Nanobody design against a bacterial nucleotidyl transferase domain

A tyrosine on a target loop stood out at this site, with several nanobody side chains gathered around it. Nearby lay a strand bearing a glutamate and a helix with both nonpolar and acidic residues. The target was a bacterial polymerase nucleotidyl transferase domain-containing protein.

Target sequence: MKTTQTLILEYLSDKKSEFGQKYYINKFGLFGSFARNEQTKNSDIDIIYILEKGKKITYFELFELEKILEKRFNRKIELINFKYLNPIIKYKSLKDIIYV

Starting nanobody: QVQLQESGGGLVQAGGSLRLSCAASGRTLSIIQMGWFRQAPGKEREFVATIIWNDGSTYYTDSVKGRFTISRDNAKNTVYLQMNSLKPDDTAVYYCAAARNVPGDDGDQRDYAYWGQGTQVTVSS

The predicted pose of the binder on its target:
Amino acid sequence: MKTTQTLILEYLSDKKSEFGQKYYINKFGLFGSFARNEQTKNSDIDIIYILEKGKKITYFELFELEKILEKRFNRKIELINFKYLNPIIKYKSLKDIIYV
Amino acid sequence: QVQLQESGGGLVQAGGSLRLSCAASGRTLSIIQMGWFRQAPGKEREFVATIIWNDGSTYYTDSVKGRFTISRDNAKNTVYLQMNSLKPDDTAVYYCAAARNVPGDDGDQRDYAYWGQGTQVTVSS
């Protein structure tokens, strides 16, 4: 089955509670070409995350989550901390983010 | 992944200046903080300076405060370390590092996922 915006959003929505508890992620959002429906067969999946207030996620936890998502979608995943995203890109992309 | 490439190292007389650069390439949207560490022969690697990507907040180890300045160019995904009033004690291999998790203000190297190969800085008396 071809990876689509809908399949990504459904999976993240289904896993929100599990990933939220394990990784302290309060919110996920789809970002980049998949959020704009401009993806190609070689496009990476860009996912923003927002942590629970006062919580941290480690390098190894991010790596683990990336590998879970890469295995599910057979594509490279970029997990992006929304709080620290480059402000130029953040300003331009706010209207395109699809939250689950 | 992220690749980091340092440049600008070299030999300089005490009191002189050098400017180090570190360019990040690859999947750089996930980078939230970049910094510099250094390692003198026979010593542990130590924190020098770091900059938080989104707001430009900086932190320095005490021995370089007032002499070194870290800065960034968000458009080029590049950080710079301007090193002034150099002393022989500043002689070391300088490493660029990048973090993708929550930033630390004390420059804990365990927070940094990506590292450059290093550039030698030698300060002669």

All structures and outcomes here are model predictions, untested by experiment. Numbering is sequential along each chain, without an antibody scheme. Every change was made in the nanobody, and each mutant was built on and compared with the reference, the best design up to that point.

Owing to Ile31→Ser + Asn101→Lys, the predicted complex weakened. Ile31 in CDR1 had grazed that tyrosine, the target's Tyr84, while Asn101 in CDR3 had brushed the target's Ile57, Thr58, Tyr59 and Leu62. The mutant could not be placed reliably. A charge may suit this largely nonpolar patch poorly, though either change could have been responsible.

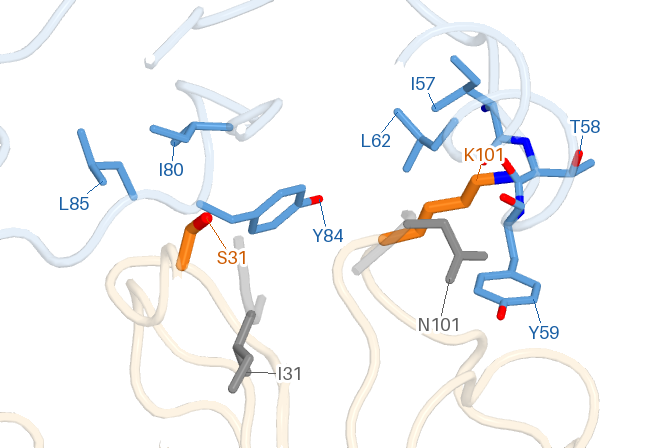
Ile31→Ser + Asn101→Lys overlaid on the earlier pose near target Tyr59, Leu62 and Tyr84, with old side chains gray, new ones orange and target residues blue. Each close-up shows one of several predicted models, with close polar atoms joined by dashes; the discussion ignores those that don't recur across predictions.

As a result of Asn54→Trp, predicted affinity decreased. This CDR2 asparagine had hydrogen-bonded to the backbone of target Lys83 and rested against Tyr84. Tryptophan left the pose uncertain, perhaps because its indole was too bulky there.

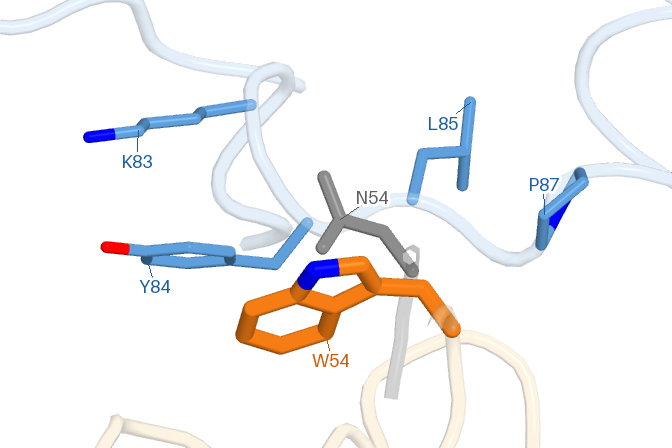
Asn54→Trp beside target Lys83 and Tyr84.

In terms of predicted binding, Asn54→Thr + Asn101→Val was a large improvement over the reference and replaced it. Thr54 gave up the Lys83 hydrogen bond but stayed against target Tyr84. Val101 packed against target Ile57, Thr58, Tyr59 and Leu62, plausibly because a compact hydrocarbon suited them better than an amide, although neither change was tried alone.

The surrounding contacts shifted too. Nanobody Ile32 reached target Asn81, and nanobody Arg100 traded target Tyr59 for Leu62 and a hydrogen bond to the Leu79 backbone. Nanobody Leu29 lost its backbone hydrogen bond to target Glu78, and Pro103 in CDR3 left Tyr84.

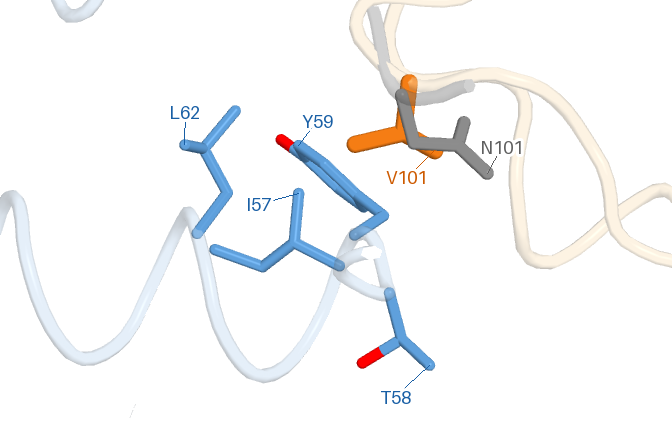
Asn101→Val with target Ile57, Thr58, Tyr59 and Leu62.

Owing to Arg110→Ile, the modelled complex weakened sharply and had no dependable pose. This CDR3 arginine had only skimmed target Tyr59, so direct contacts did not explain the loss. It may have supported the loop's shape or supplied useful charge.

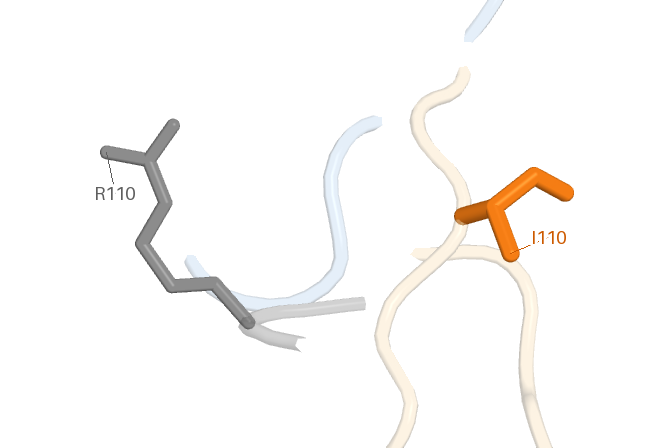
Arg110→Ile overlaid on the earlier pose, with no target residue close enough to draw.

As a result of Gly104→Tyr + Ala113→Val, both in CDR3, computed affinity decreased. Tyr104, like the glycine, hardly reached target Lys56, and Val113 kept alanine's contact with target Tyr59. Nanobody Arg27 even gained packing against target Asp44 and Glu78. The contacts offered no explanation, but losing glycine may have constrained the loop.

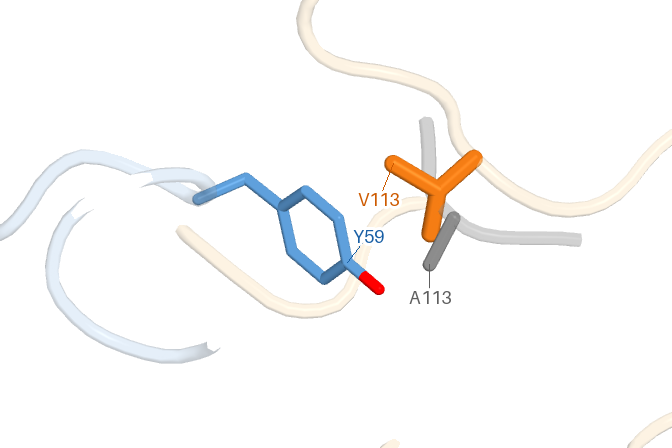
Ala113→Val beside target Tyr59.

In terms of predicted binding, Gln33→Ala improved on the reference and was carried forward. Neither residue at this CDR1 position made lasting contact with the target, so any benefit was presumably indirect.

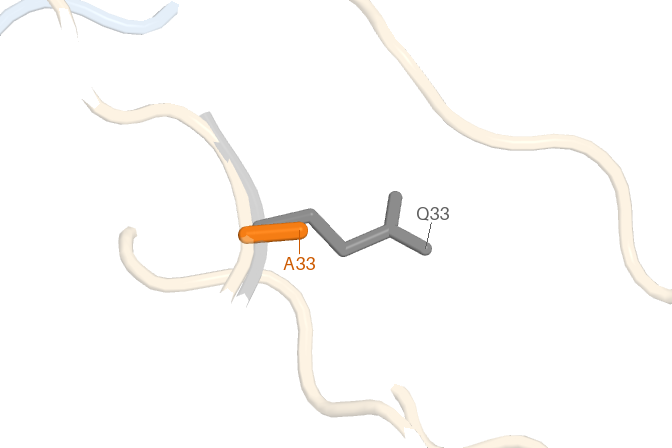
Gln33→Ala, with no target residue within drawing range.

Owing to Ser30→Val, the predicted complex weakened. The CDR1 serine had both packed against and hydrogen-bonded to target Glu78, whereas valine only packed. The missing bond need not have been the cause, since a branched side chain may simply have fitted poorly against the strand.

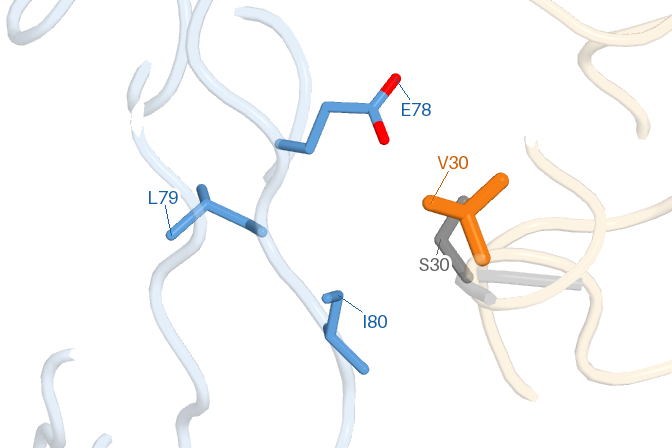
Ser30→Val beside target Glu78, Leu79 and Ile80.

As a result of Ser30→Pro, expected affinity fell steeply, and no convincing pose emerged. Proline's ring restricts the backbone and removes its amide hydrogen, which may have disrupted the approach of CDR1 to target Glu78.

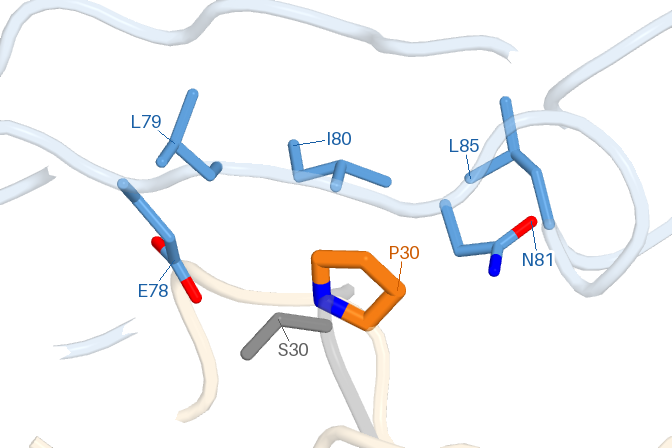
Ser30→Pro overlaid on the earlier pose near target Glu78 to Asn81.

In terms of modelled binding, Trp53→Leu + Ala113→Glu was neither a gain nor a loss, and the reference stayed. Position 53 in CDR2 had no persistent target contact with either residue. Glu113 still lay against target Tyr59, while nanobody Arg100 lost its bond to the target's Leu79 backbone.

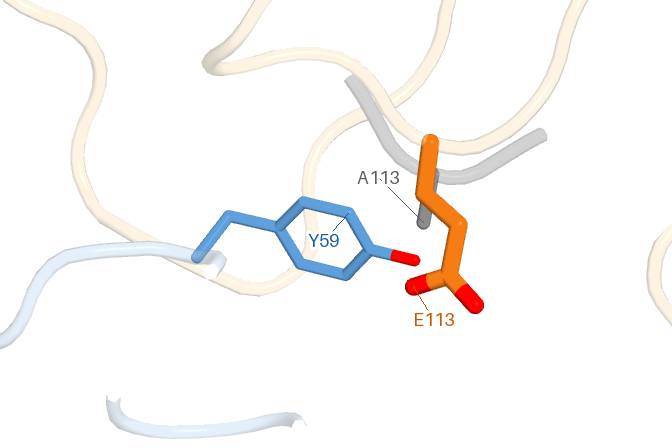
Ala113→Glu beside target Tyr59.

Owing to Thr54→Ser + Val101→Tyr, the predicted complex became much weaker, with no reliable pose. Serine lacked a methyl group that may have helped cover target Tyr84, and tyrosine may have overfilled the space valine had occupied by target Ile57 and Leu62.

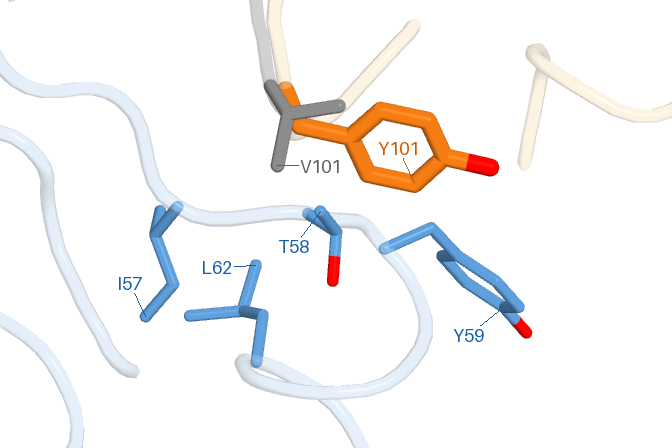
Val101→Tyr with target Ile57, Thr58, Tyr59 and Leu62.

As a result of Arg100→Lys + Val102→Ile, predicted affinity held, and the reference was kept. Lys100 preserved the salt bridge to target Glu66 and the packing against Leu62, though not the Leu79 hydrogen bond, which thus appeared dispensable. Ile102 leaned on target Tyr84 as valine had. Both CDR3 changes conserved the original chemistry.

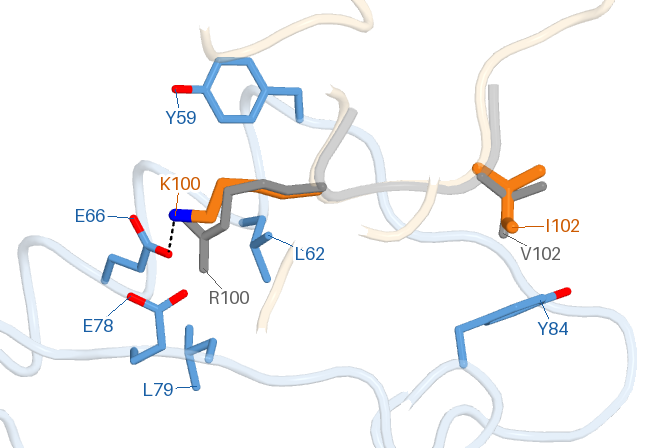
Arg100→Lys + Val102→Ile with target Leu62, Glu66, Leu79 and Tyr84.

In terms of computed binding, Thr54→Ser + Val101→Trp was a long step backward. The former contacts with target Tyr84 and the patch around Leu62 gave way to an uncertain pose. Crowding at 101 was again plausible, but both aromatic mutants carried Ser54, so ring size could not be singled out.

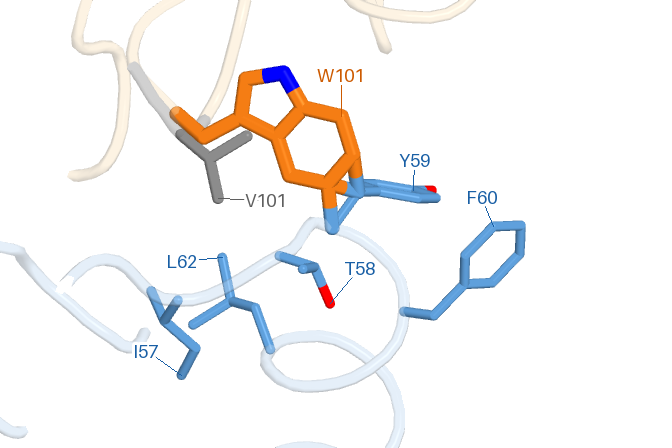
Val101→Trp with target Ile57 to Phe60 and Leu62.

Owing to Arg27→Asn + Val101→Asp, the predicted complex weakened greatly and could not be positioned with confidence. Arg27 in CDR1 had formed salt bridges with target Asp44, Asp46 and Glu78, which neutral asparagine could not replace. Aspartate also put a charge where valine had met nonpolar surface. Either could have sufficed.

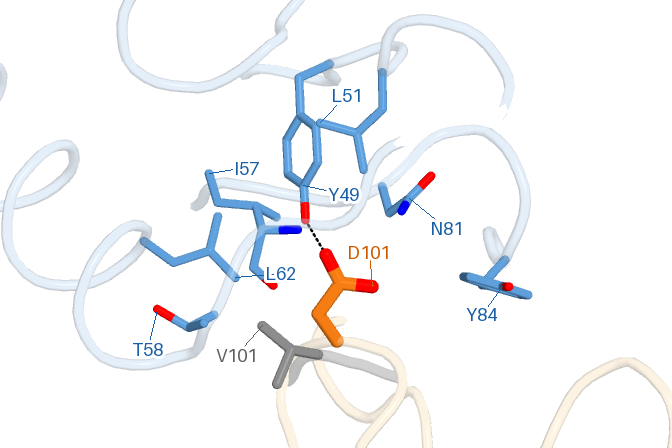
Val101→Asp near target Tyr49, Ile57, Thr58 and Leu62.

As a result of Trp53→Leu + Asp106→Asn, predicted affinity increased, and this mutant became the reference. Neither position held a steady target contact before or after. Leu53 had already appeared in a neutral pair, hinting that removing negative charge from CDR3 helped near an acidic site, but Asn106 was never tried alone.

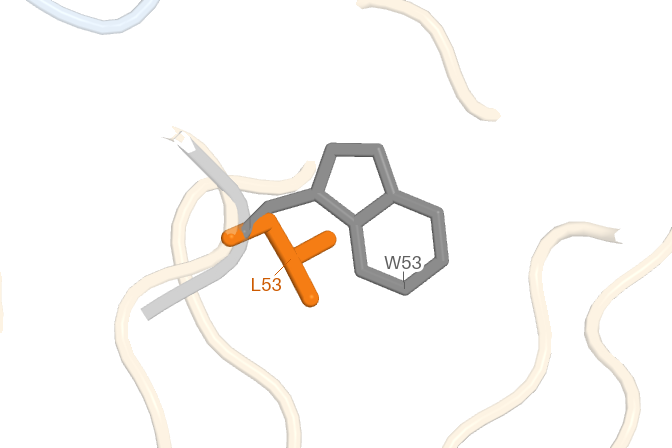
Trp53→Leu, with no target residue near enough to show.

In terms of predicted binding, Ser30→Asn + Val101→Pro fell far behind the reference, leaving no trustworthy pose. Asparagine may have been too large for serine's place at target Glu78, and proline may have bent CDR3 away from the patch around target Leu62.

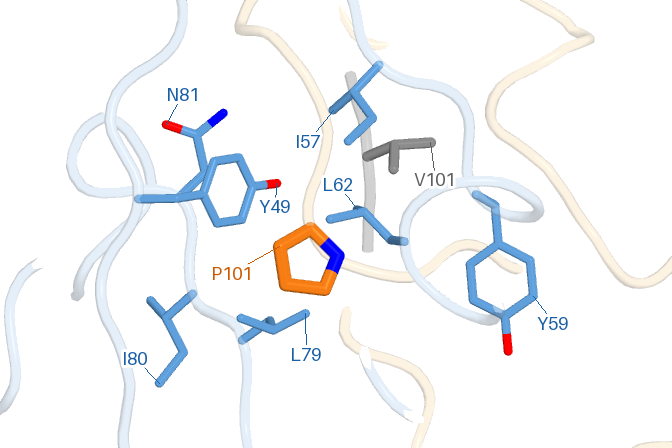
Val101→Pro near target Ile57, Tyr59, Leu62 and Leu79.

With Ser30→Ala + Ala113→Val, the modelled complex stayed about as strong, and the reference stood. Ala30 packed against target Glu78 without the hydrogen bond, suggesting that smallness mattered more than the hydroxyl. Val113 again met target Tyr59, and its tolerance here cast suspicion on Tyr104 in the earlier pair.

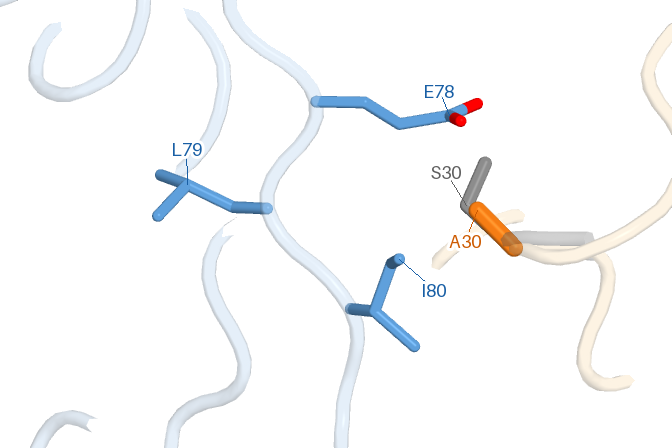
Ser30→Ala beside target Glu78, Leu79 and Ile80.

As a result of Ile32→Phe + Arg100→Met, expected affinity dropped heavily, and the pose became unreliable. Ile32 in CDR1 had fitted against target Asn81 and Tyr84, where a ring may have been too big. Methionine could not keep the salt bridge to target Glu66 that arginine and lysine both made. The two effects were not separated.

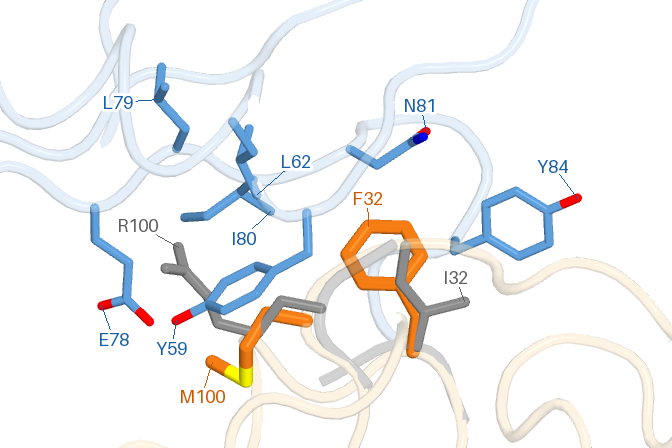
Ile32→Phe + Arg100→Met overlaid on the earlier pose near target Leu62, Leu79, Asn81 and Tyr84.

The best design overall carried Gln33→Ala + Trp53→Leu + Asn54→Thr + Asn101→Val + Asp106→Asn. It had a confidently modelled interface and was predicted to bind far better than the start.

Final nanobody: QVQLQESGGGLVQAGGSLRLSCAASGRTLSIIAMGWFRQAPGKEREFVATIILTDGSTYYTDSVKGRFTISRDNAKNTVYLQMNSLKPDDTAVYYCAAARVVPGDNGDQRDYAYWGQGTQVTVSS

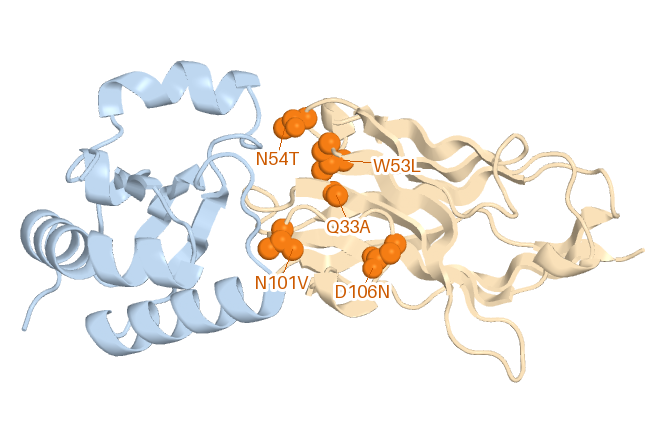
The whole final complex, with the target pale blue, the nanobody pale orange and side chains differing from the start as orange spheres.

The predictions favored compact, mostly nonpolar packing flanked by positive charges. Nanobody Val101 covered target Ile57, Thr58, Tyr59 and Leu62, while nanobody Ile32, Ile52, Thr54 and valine or isoleucine at 102 surrounded target Tyr84. Nanobody Leu29, never varied, met target Ile80 and Ile89. The favored designs kept Arg27 facing the target's Asp44, Asp46 and Glu78, arginine or lysine at 100 facing target Glu66, and serine or alanine at 30. Position 113 accepted alanine, valine or glutamate against target Tyr59, and Ala33, Leu53 and Asn106 were retained without steady contacts.

The predictions argued against valine or proline at 30, tryptophan at 54 and isoleucine in place of Arg110. Less firmly, because the evidence came from paired changes, they disfavored charged, aromatic or proline residues at 101, asparagine at 30, serine at 31 or 54, a ring at 32 or 104, and loss of the positive charge at 27 or 100.